The starting design was a nanobody, a single antibody domain of 126 residues, posed against a bacterial DUF3553 domain-containing protein, with all three of its binding loops (CDR1, CDR2 and CDR3) touching the target. The structures were modelled, and whether each edit raised, lowered or preserved binding was likewise computed, not measured. Residues are numbered sequentially along each chain, not by an antibody scheme.

Target sequence: MSIARSQLSPEQLAHKWNRRFPIGTRVRYWTGTRDKPGKVSVTKSEAQVLGGHTAVLWVEGESGCISLSHVEPIAGGAA

Starting nanobody: QVQLQESGGGLVQAGGSLRLSCAASGSISSINIMGWYRQAPGKEREFVAGITDSGYTNYADSVKGRFTISRDNAKNTVYLQMNSLKPEDTAVYYCAVKYFRPDDDGGYFKPTAEYWGQGTQVTVSS

The two are predicted to dock like this:
Amino acid sequence: MSIARSQLSPEQLAHKWNRRFPIGTRVRYWTGTRDKPGKVSVTKSEAQVLGGHTAVLWVEGESGCISLSHVEPIAGGAA
Amino acid sequence: QVQLQESGGGLVQAGGSLRLSCAASGSISSINIMGWYRQAPGKEREFVAGITDSGYTNYADSVKGRFTISRDNAKNTVYLQMNSLKPEDTAVYYCAVKYFRPDDDGGYFKPTAEYWGQGTQVTVSS
Repeated sequence: MSIARSQLSPEQLAHKWNRRFPIGTRVRYWTGTRDKPGKVSVTKSEAQVLGGHTAVLWVEGESGCISLSHVEPIAGGAA
Repeated sequence: QVQLQESGGGLVQAGGSLRLSCAASGSISSINIMGWYRQAPGKEREFVAGITDSGYTNYADSVKGRFTISRDNAKNTVYLQMNSLKPEDTAVYYCAVKYFRPDDDGGYFKPTAEYWGQGTQVTVSS
């Protein structure tokens, strides 16, 4: 695996996510450090670029949005 | 404090076009999403279109291909070009801006404020 793939732009990250995961995808996510167990929800938006440099999305139960660095899909997929 | 002023509403024939504008004044945080919502009589307010501070756009399915959102960050103004208008597009259209702040490690964007305009009436006659 080439190390170049780990340096995708925020736009490329959002696009890659949106190609793979529809709205309603079941995810584990963190609103803080990843050393905690994480929370489980479903996505309610596609991934988008916010603040100039961060790919984010919204999940059910959160009024804020989560960086893709803090979201992982889990088994069960879309609702 | 932020004030939003919509303009560009009115009466138009089905198949016609309108362009809405919304200017935001006051202190504007750099991390924001501006958008348009609408509310028809007897219905809940619904999302129409949104655009992030980075230019990323989203549309409700009912308006895709007909409506285009854009923004001018230097003027803190958002626009909604509405083409191929239908009677079911009749509603009060509201401009909104939502502000966010990243946490210390950048993984979560906390909502900090949300402002709404007074609305502008769009009426599409058949």

In the starting pose, I31 and I33 of CDR1 and F100 of CDR3 lay against target L50, with I33 and F100 also reaching target W58. In CDR2, the side chains of T52, D53 and S54 hydrogen-bonded to the backbone of target V49, G51 and G52 respectively, while Y56 and N58 met target Q48. In CDR3, F109 filled a pocket of target L50, T54, V56 and C65 and paired backbone to backbone with C65, as G107 did with target S67. Y108 contacted target T31, G64 and I66 and hydrogen-bonded to E62 and to the backbone of G64. P111 rested on target S63 and G64.

The first mutant carried N58F, in CDR2. It was a poorer predicted binder than the starting design, which remained the working design. N58 had hydrogen-bonded to target Q48; F58 still touched Q48 but without that bond. A likely reason is that phenylalanine's side chain is nonpolar and cannot replace a hydrogen bond to a polar glutamine.

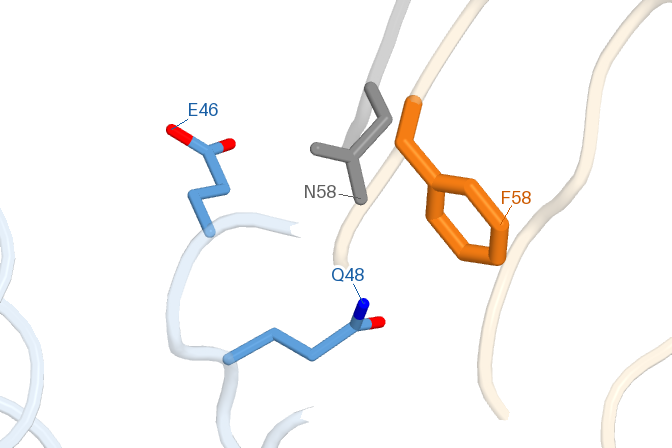
N58F in CDR2, near target residues E46 and Q48, with the old side chain in gray, the new one in orange and the target's residues in blue. Dashes in these pictures mark polar contacts in a single prediction; only those that persist from model to model count as bonds in the text.

The second mutant carried D53Y, also in CDR2. The edit was predicted to be severely damaging, and the working design was kept. D53 had hydrogen-bonded to the backbone of target G51, whereas the model could not place the mutant reliably, so no new contacts can be read. Tyrosine is much larger than aspartate and uncharged, which may be why it did not suit this spot.

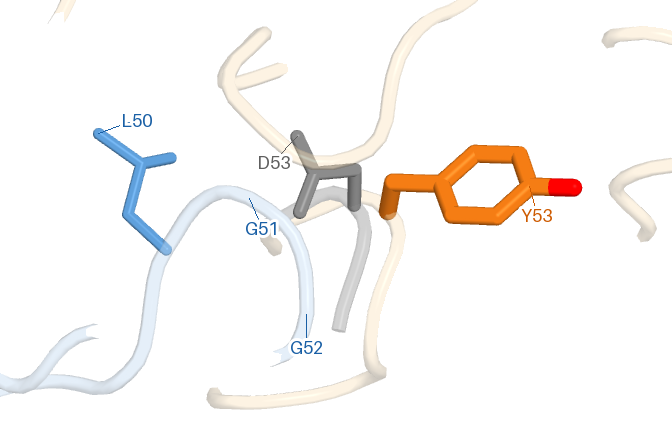
D53Y, laid onto the earlier design's pose, near target residues L50, G51 and G52.

The next mutant combined N58H in CDR2 with F100W and D105L in CDR3. Together they were predicted to destabilize the complex greatly, and the working design did not change. Before the edits, N58 bonded to target Q48, F100 covered L50 and W58, and D105 made only slight contact with G32, T33 and H70. No dependable pose emerged afterwards, so the contacts do not show which edit did the harm.

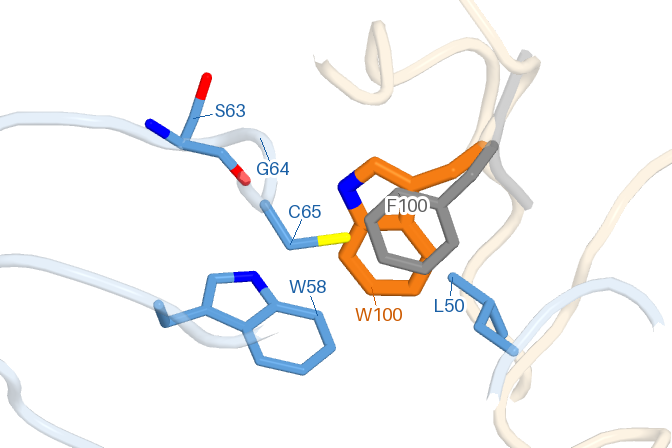
F100W, laid onto the earlier design's pose, near target residues L50, W58, S63, G64 and C65.

Another mutant paired S54I in CDR2 with Y108K in CDR3. It was a far poorer predicted binder, and neither edit was kept. S54 had touched target V49 and bonded to the backbone of G52; Y108 had combined contacts to T31, G64 and I66 with hydrogen bonds to E62 and the backbone of G64. The mutant's placement was uncertain. Isoleucine cannot hydrogen-bond through its side chain, and that may have contributed, but the two edits were not separated.

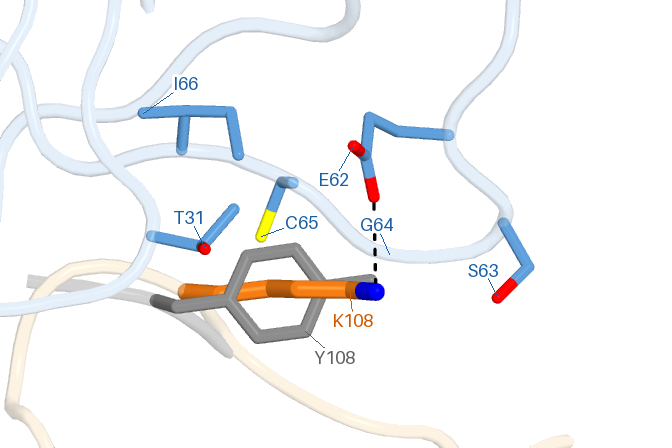
Y108K, near target residues T31, E62, S63, G64, C65 and I66.

Y56K, in CDR2, was then tried alone. It was predicted to weaken binding, so Y56 stayed in the working design. Both the old tyrosine and the new lysine lay against target Q48, and the contacts therefore explain little. The loss of the aromatic ring is a plausible cause.

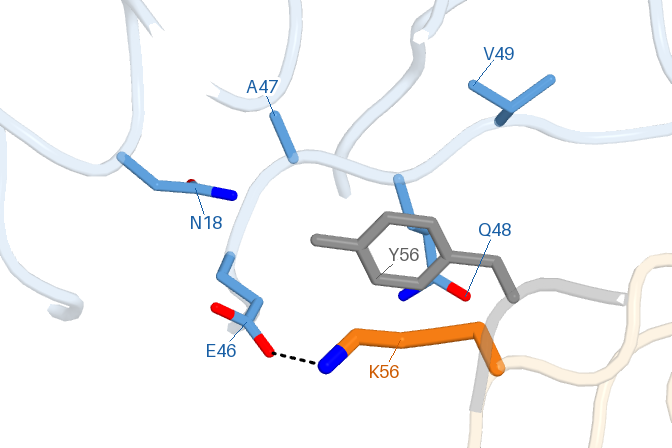
Y56K, near target residues N18, E46, A47, Q48 and V49.

I33F in CDR1 was combined with Y108G and F109Y in CDR3. The mutant was predicted to bind far more weakly, and the working design was retained. I33 had covered target L50 and W58, Y108 had bridged E62 and G64, and F109 had occupied the pocket around L50, T54, V56 and C65. The model gave no trustworthy pose for the replacements. Glycine has no side chain with which to replace Y108's contacts, a probable handicap, though the share of each edit is unknown.

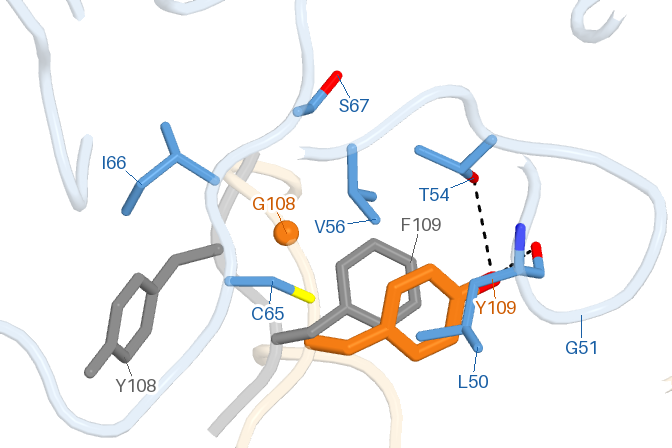
Y108G and F109Y, near target residues L50, G51, T54, V56, C65, I66 and S67.

D53E, in CDR2, kept the negative charge but lengthened the side chain. It was still a poorer predicted binder, and D53 was retained. The aspartate's hydrogen bond to the backbone of target G51 gave way to a slight contact with the same residue. The extra length of glutamate probably suited this position less well.

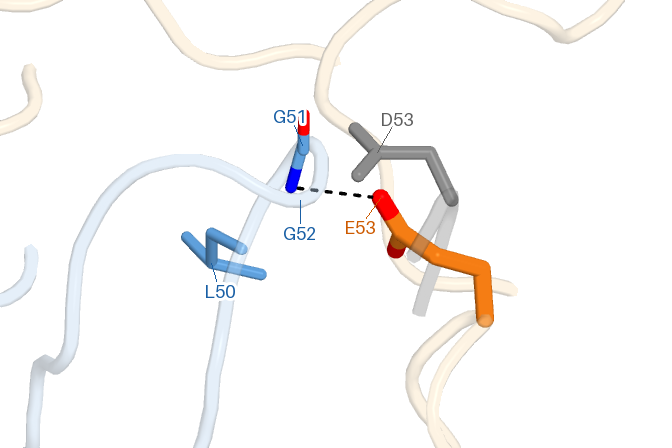
D53E, near target residues L50, G51 and G52.

The following mutant joined Y56R in CDR2 to F109I in CDR3. The pair was predicted to be damaging, and the working design stood. R56 still touched target Q48, as Y56 had. I109 kept the backbone pairing with C65 but lost contact with L50, T54 and V56, while Y108 gained contact with E62. Isoleucine is smaller than phenylalanine and has no ring, which may explain the emptier pocket; the effect of Y56R cannot be told apart.

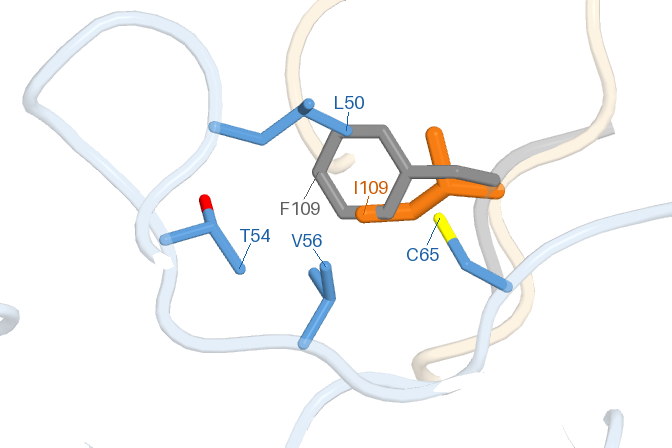
F109I, near target residues L50, T54, V56 and C65.

Three CDR2 edits came together next: T52M, D53T and N58Y. The mutant was predicted to be much less stable in complex, and none of the edits was carried forward. T52, D53 and N58 had hydrogen-bonded to the backbone of target V49, the backbone of G51 and the side chain of Q48. The new pose was too uncertain to interpret. Methionine cannot offer threonine's side-chain hydroxyl, one possible source of trouble among the three.

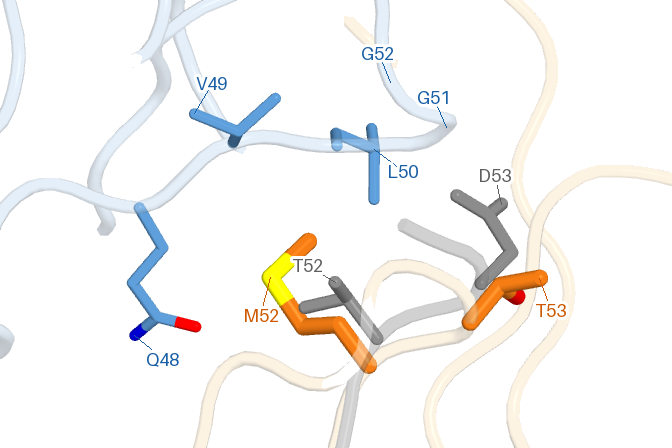
T52M and D53T, near target residues Q48, V49, L50, G51 and G52.

Y56W, in CDR2, was a single edit. It was predicted to strengthen binding and was carried into the working design. Y56 had met only target Q48, whereas W56 also lay against E11, A14, H15 and V49. Tryptophan's larger aromatic surface likely accounts for the wider contact.

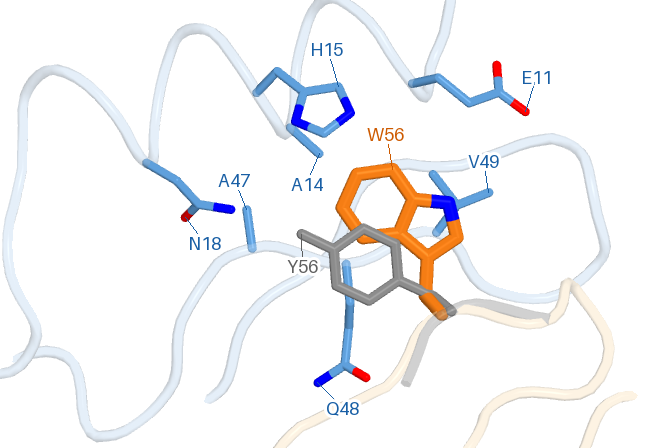
Y56W, near target residues E11, A14, H15, N18, A47, Q48 and V49.

With W56 in place, D53E in CDR2 was combined with F100L in CDR3. The result was a poorer predicted binder, and both original residues stayed. E53 did hydrogen-bond to the backbone of target G51 here, but L100 touched only L50, where F100 had also covered W58. T52 lost contact with L50, and S54 lost its contacts with V49 and G52. Leucine's smaller, non-aromatic side chain may explain the loss at W58, but not necessarily the whole outcome.

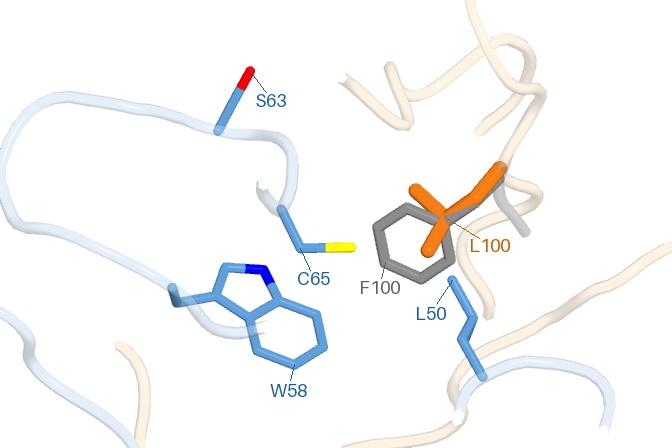
F100L, near target residues L50, W58, S63 and C65.

I31T in CDR1 and F109L in CDR3 were then paired. They were predicted to weaken binding severely, so the working design was unchanged. I31 had rested on target L50 and G51, while T31 in the binder had no steady contact. L109 touched only V56, losing the rest of F109's pocket and its backbone pairing with C65. Both edits replaced a larger nonpolar side chain with a smaller one, a likely but unseparated cause.

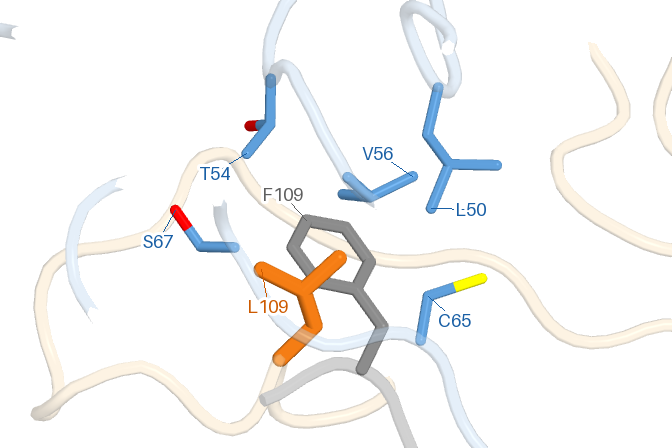
F109L, near target residues L50, T54, V56, C65 and S67.

The next mutant held I33Y in CDR1 with D53E and S54G in CDR2. It was predicted to destabilize the complex, and the working design was kept. Y33 retained target W58 but not L50, and F100 lost W58. E53 kept the hydrogen bond to the backbone of G51, yet G54 had no steady contact where S54 had touched V49 and bonded to the backbone of G51 and G52. Glycine lacks serine's hydroxyl, which fits that last loss.

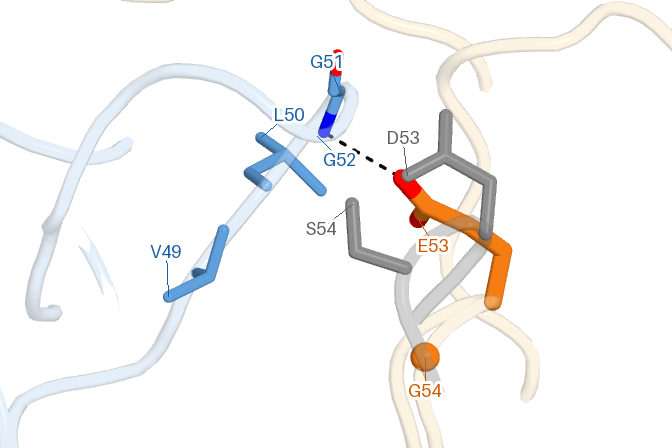
D53E and S54G, near target residues V49, L50, G51 and G52.

T57S in CDR2 was joined by F109Y in CDR3. The pair was predicted to be advantageous, and both edits entered the working design. Residue 57 had no steady target contact before or after. Y109 kept all of F109's contacts, including the backbone pairing with C65, and added a hydrogen bond to target T54. Tyrosine's hydroxyl makes such a bond possible, though the gain cannot be firmly assigned to either edit.

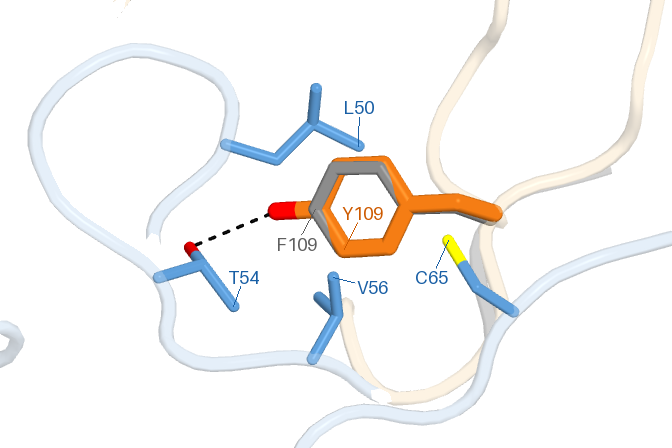
F109Y, near target residues L50, T54, V56 and C65.

W56Y in CDR2, returning that position to its starting residue, was tested with P102R in CDR3. The mutant was a poorer predicted binder, and W56 and P102 remained. Y56 hydrogen-bonded to target N18, E46 and the backbone of A47, but gave up contact with E11, A14 and H15; T52 also lost Q48. R102 only grazed T54. Tyrosine's smaller aromatic surface may have cost more than its new bonds returned.

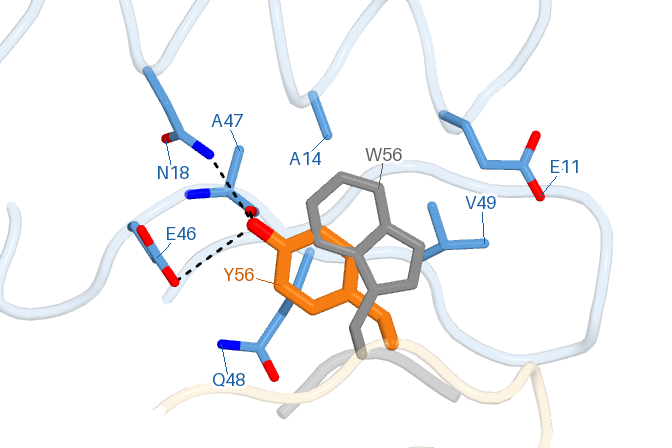
W56Y, near target residues E11, A14, N18, E46, A47, Q48 and V49.

I33V in CDR1, N58Q in CDR2 and Y109F in CDR3 came together in the next mutant. It was predicted to stabilize the complex, and all three edits were adopted. V33 kept target W58 but not L50, Q58 swapped a hydrogen bond to Q48 for slight contacts with I23, S45, E46 and Q48, and F109 lost the bond to T54 while keeping the pocket. D53 gained L50, and I31 lost G51. These contacts, mostly losses, do not explain the gain, nor show which edit produced it.

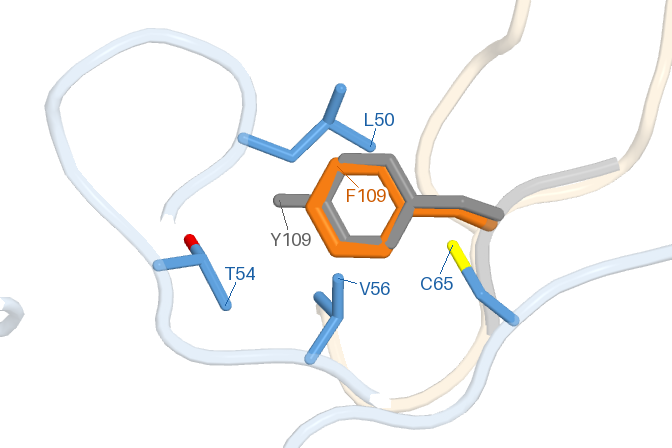
Y109F, near target residues L50, T54, V56 and C65.

The last mutant carried D103P, D105E and F109S, all in CDR3. It was a far poorer predicted binder, and the working design stood. The nanobody moved to a different pose. P103 met target W58, E105 lost D105's hydrogen bond to H70, and S109 kept none of F109's pocket, its backbone bonding to Q48 instead. Serine is small and polar, a likely poor replacement for phenylalanine in a nonpolar pocket, but the three edits were not separated.

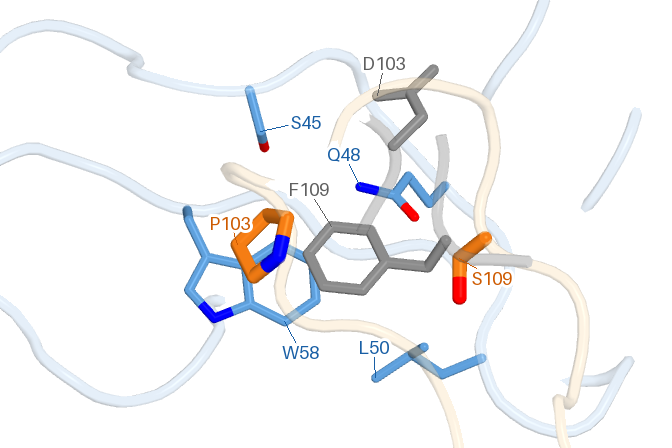
D103P and F109S, with the old binder laid onto the new pose, near target residues S45, Q48, L50 and W58.

The best design overall was therefore the working design that carried I33V, Y56W, T57S and N58Q relative to the start, with F109 back to its original residue. It was predicted to bind far better than the starting nanobody.

Final nanobody: QVQLQESGGGLVQAGGSLRLSCAASGSISSINVMGWYRQAPGKEREFVAGITDSGWSQYADSVKGRFTISRDNAKNTVYLQMNSLKPEDTAVYYCAVKYFRPDDDGGYFKPTAEYWGQGTQVTVSS

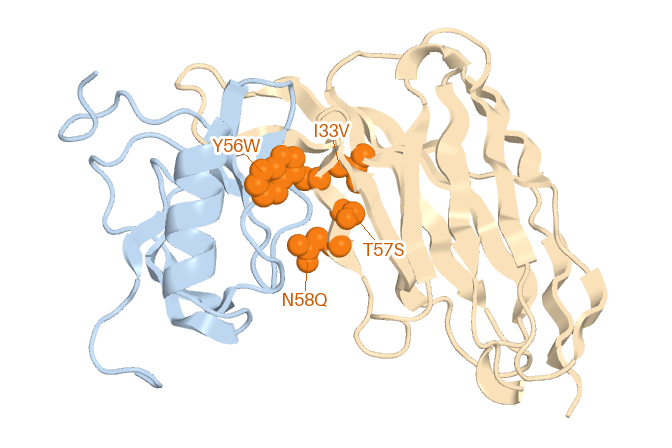
The whole final complex, with the target in pale blue, the binder in pale orange and the side chains that differ from the start as orange spheres.

Taken together, the predictions favor a binder that covers this target's nonpolar patch and satisfies the exposed backbone beside it. Position 56 has the clearest lesson: tryptophan did better than tyrosine when swapped alone, and lysine did worse than tyrosine. Position 109 appears to need an aromatic residue for the pocket of target L50, T54, V56 and C65. Phenylalanine and tyrosine both appeared in improved designs, while isoleucine, leucine and serine appeared only in weakened ones, always alongside other edits.

Position 53 favors aspartate, which is short and negatively charged; glutamate alone was worse and tyrosine alone much worse. T52 and S54, small and hydroxyl-bearing, bond to the target's backbone near V49 and G52, and every mutant that replaced either one lost ground. Y108, which reaches target E62 and G64, and F100, on L50 and W58, also seem worth keeping, though they too were changed only in groups. At position 58, phenylalanine alone was unfavorable, while glutamine was accepted as part of an improved set. Position 33 likewise accepted valine in that set, whereas its aromatic replacements occurred only in weakened mutants. The predictions thus advise against bulk at position 53, against small or non-aromatic side chains at 109, and against giving up the broad aromatic surface at 56.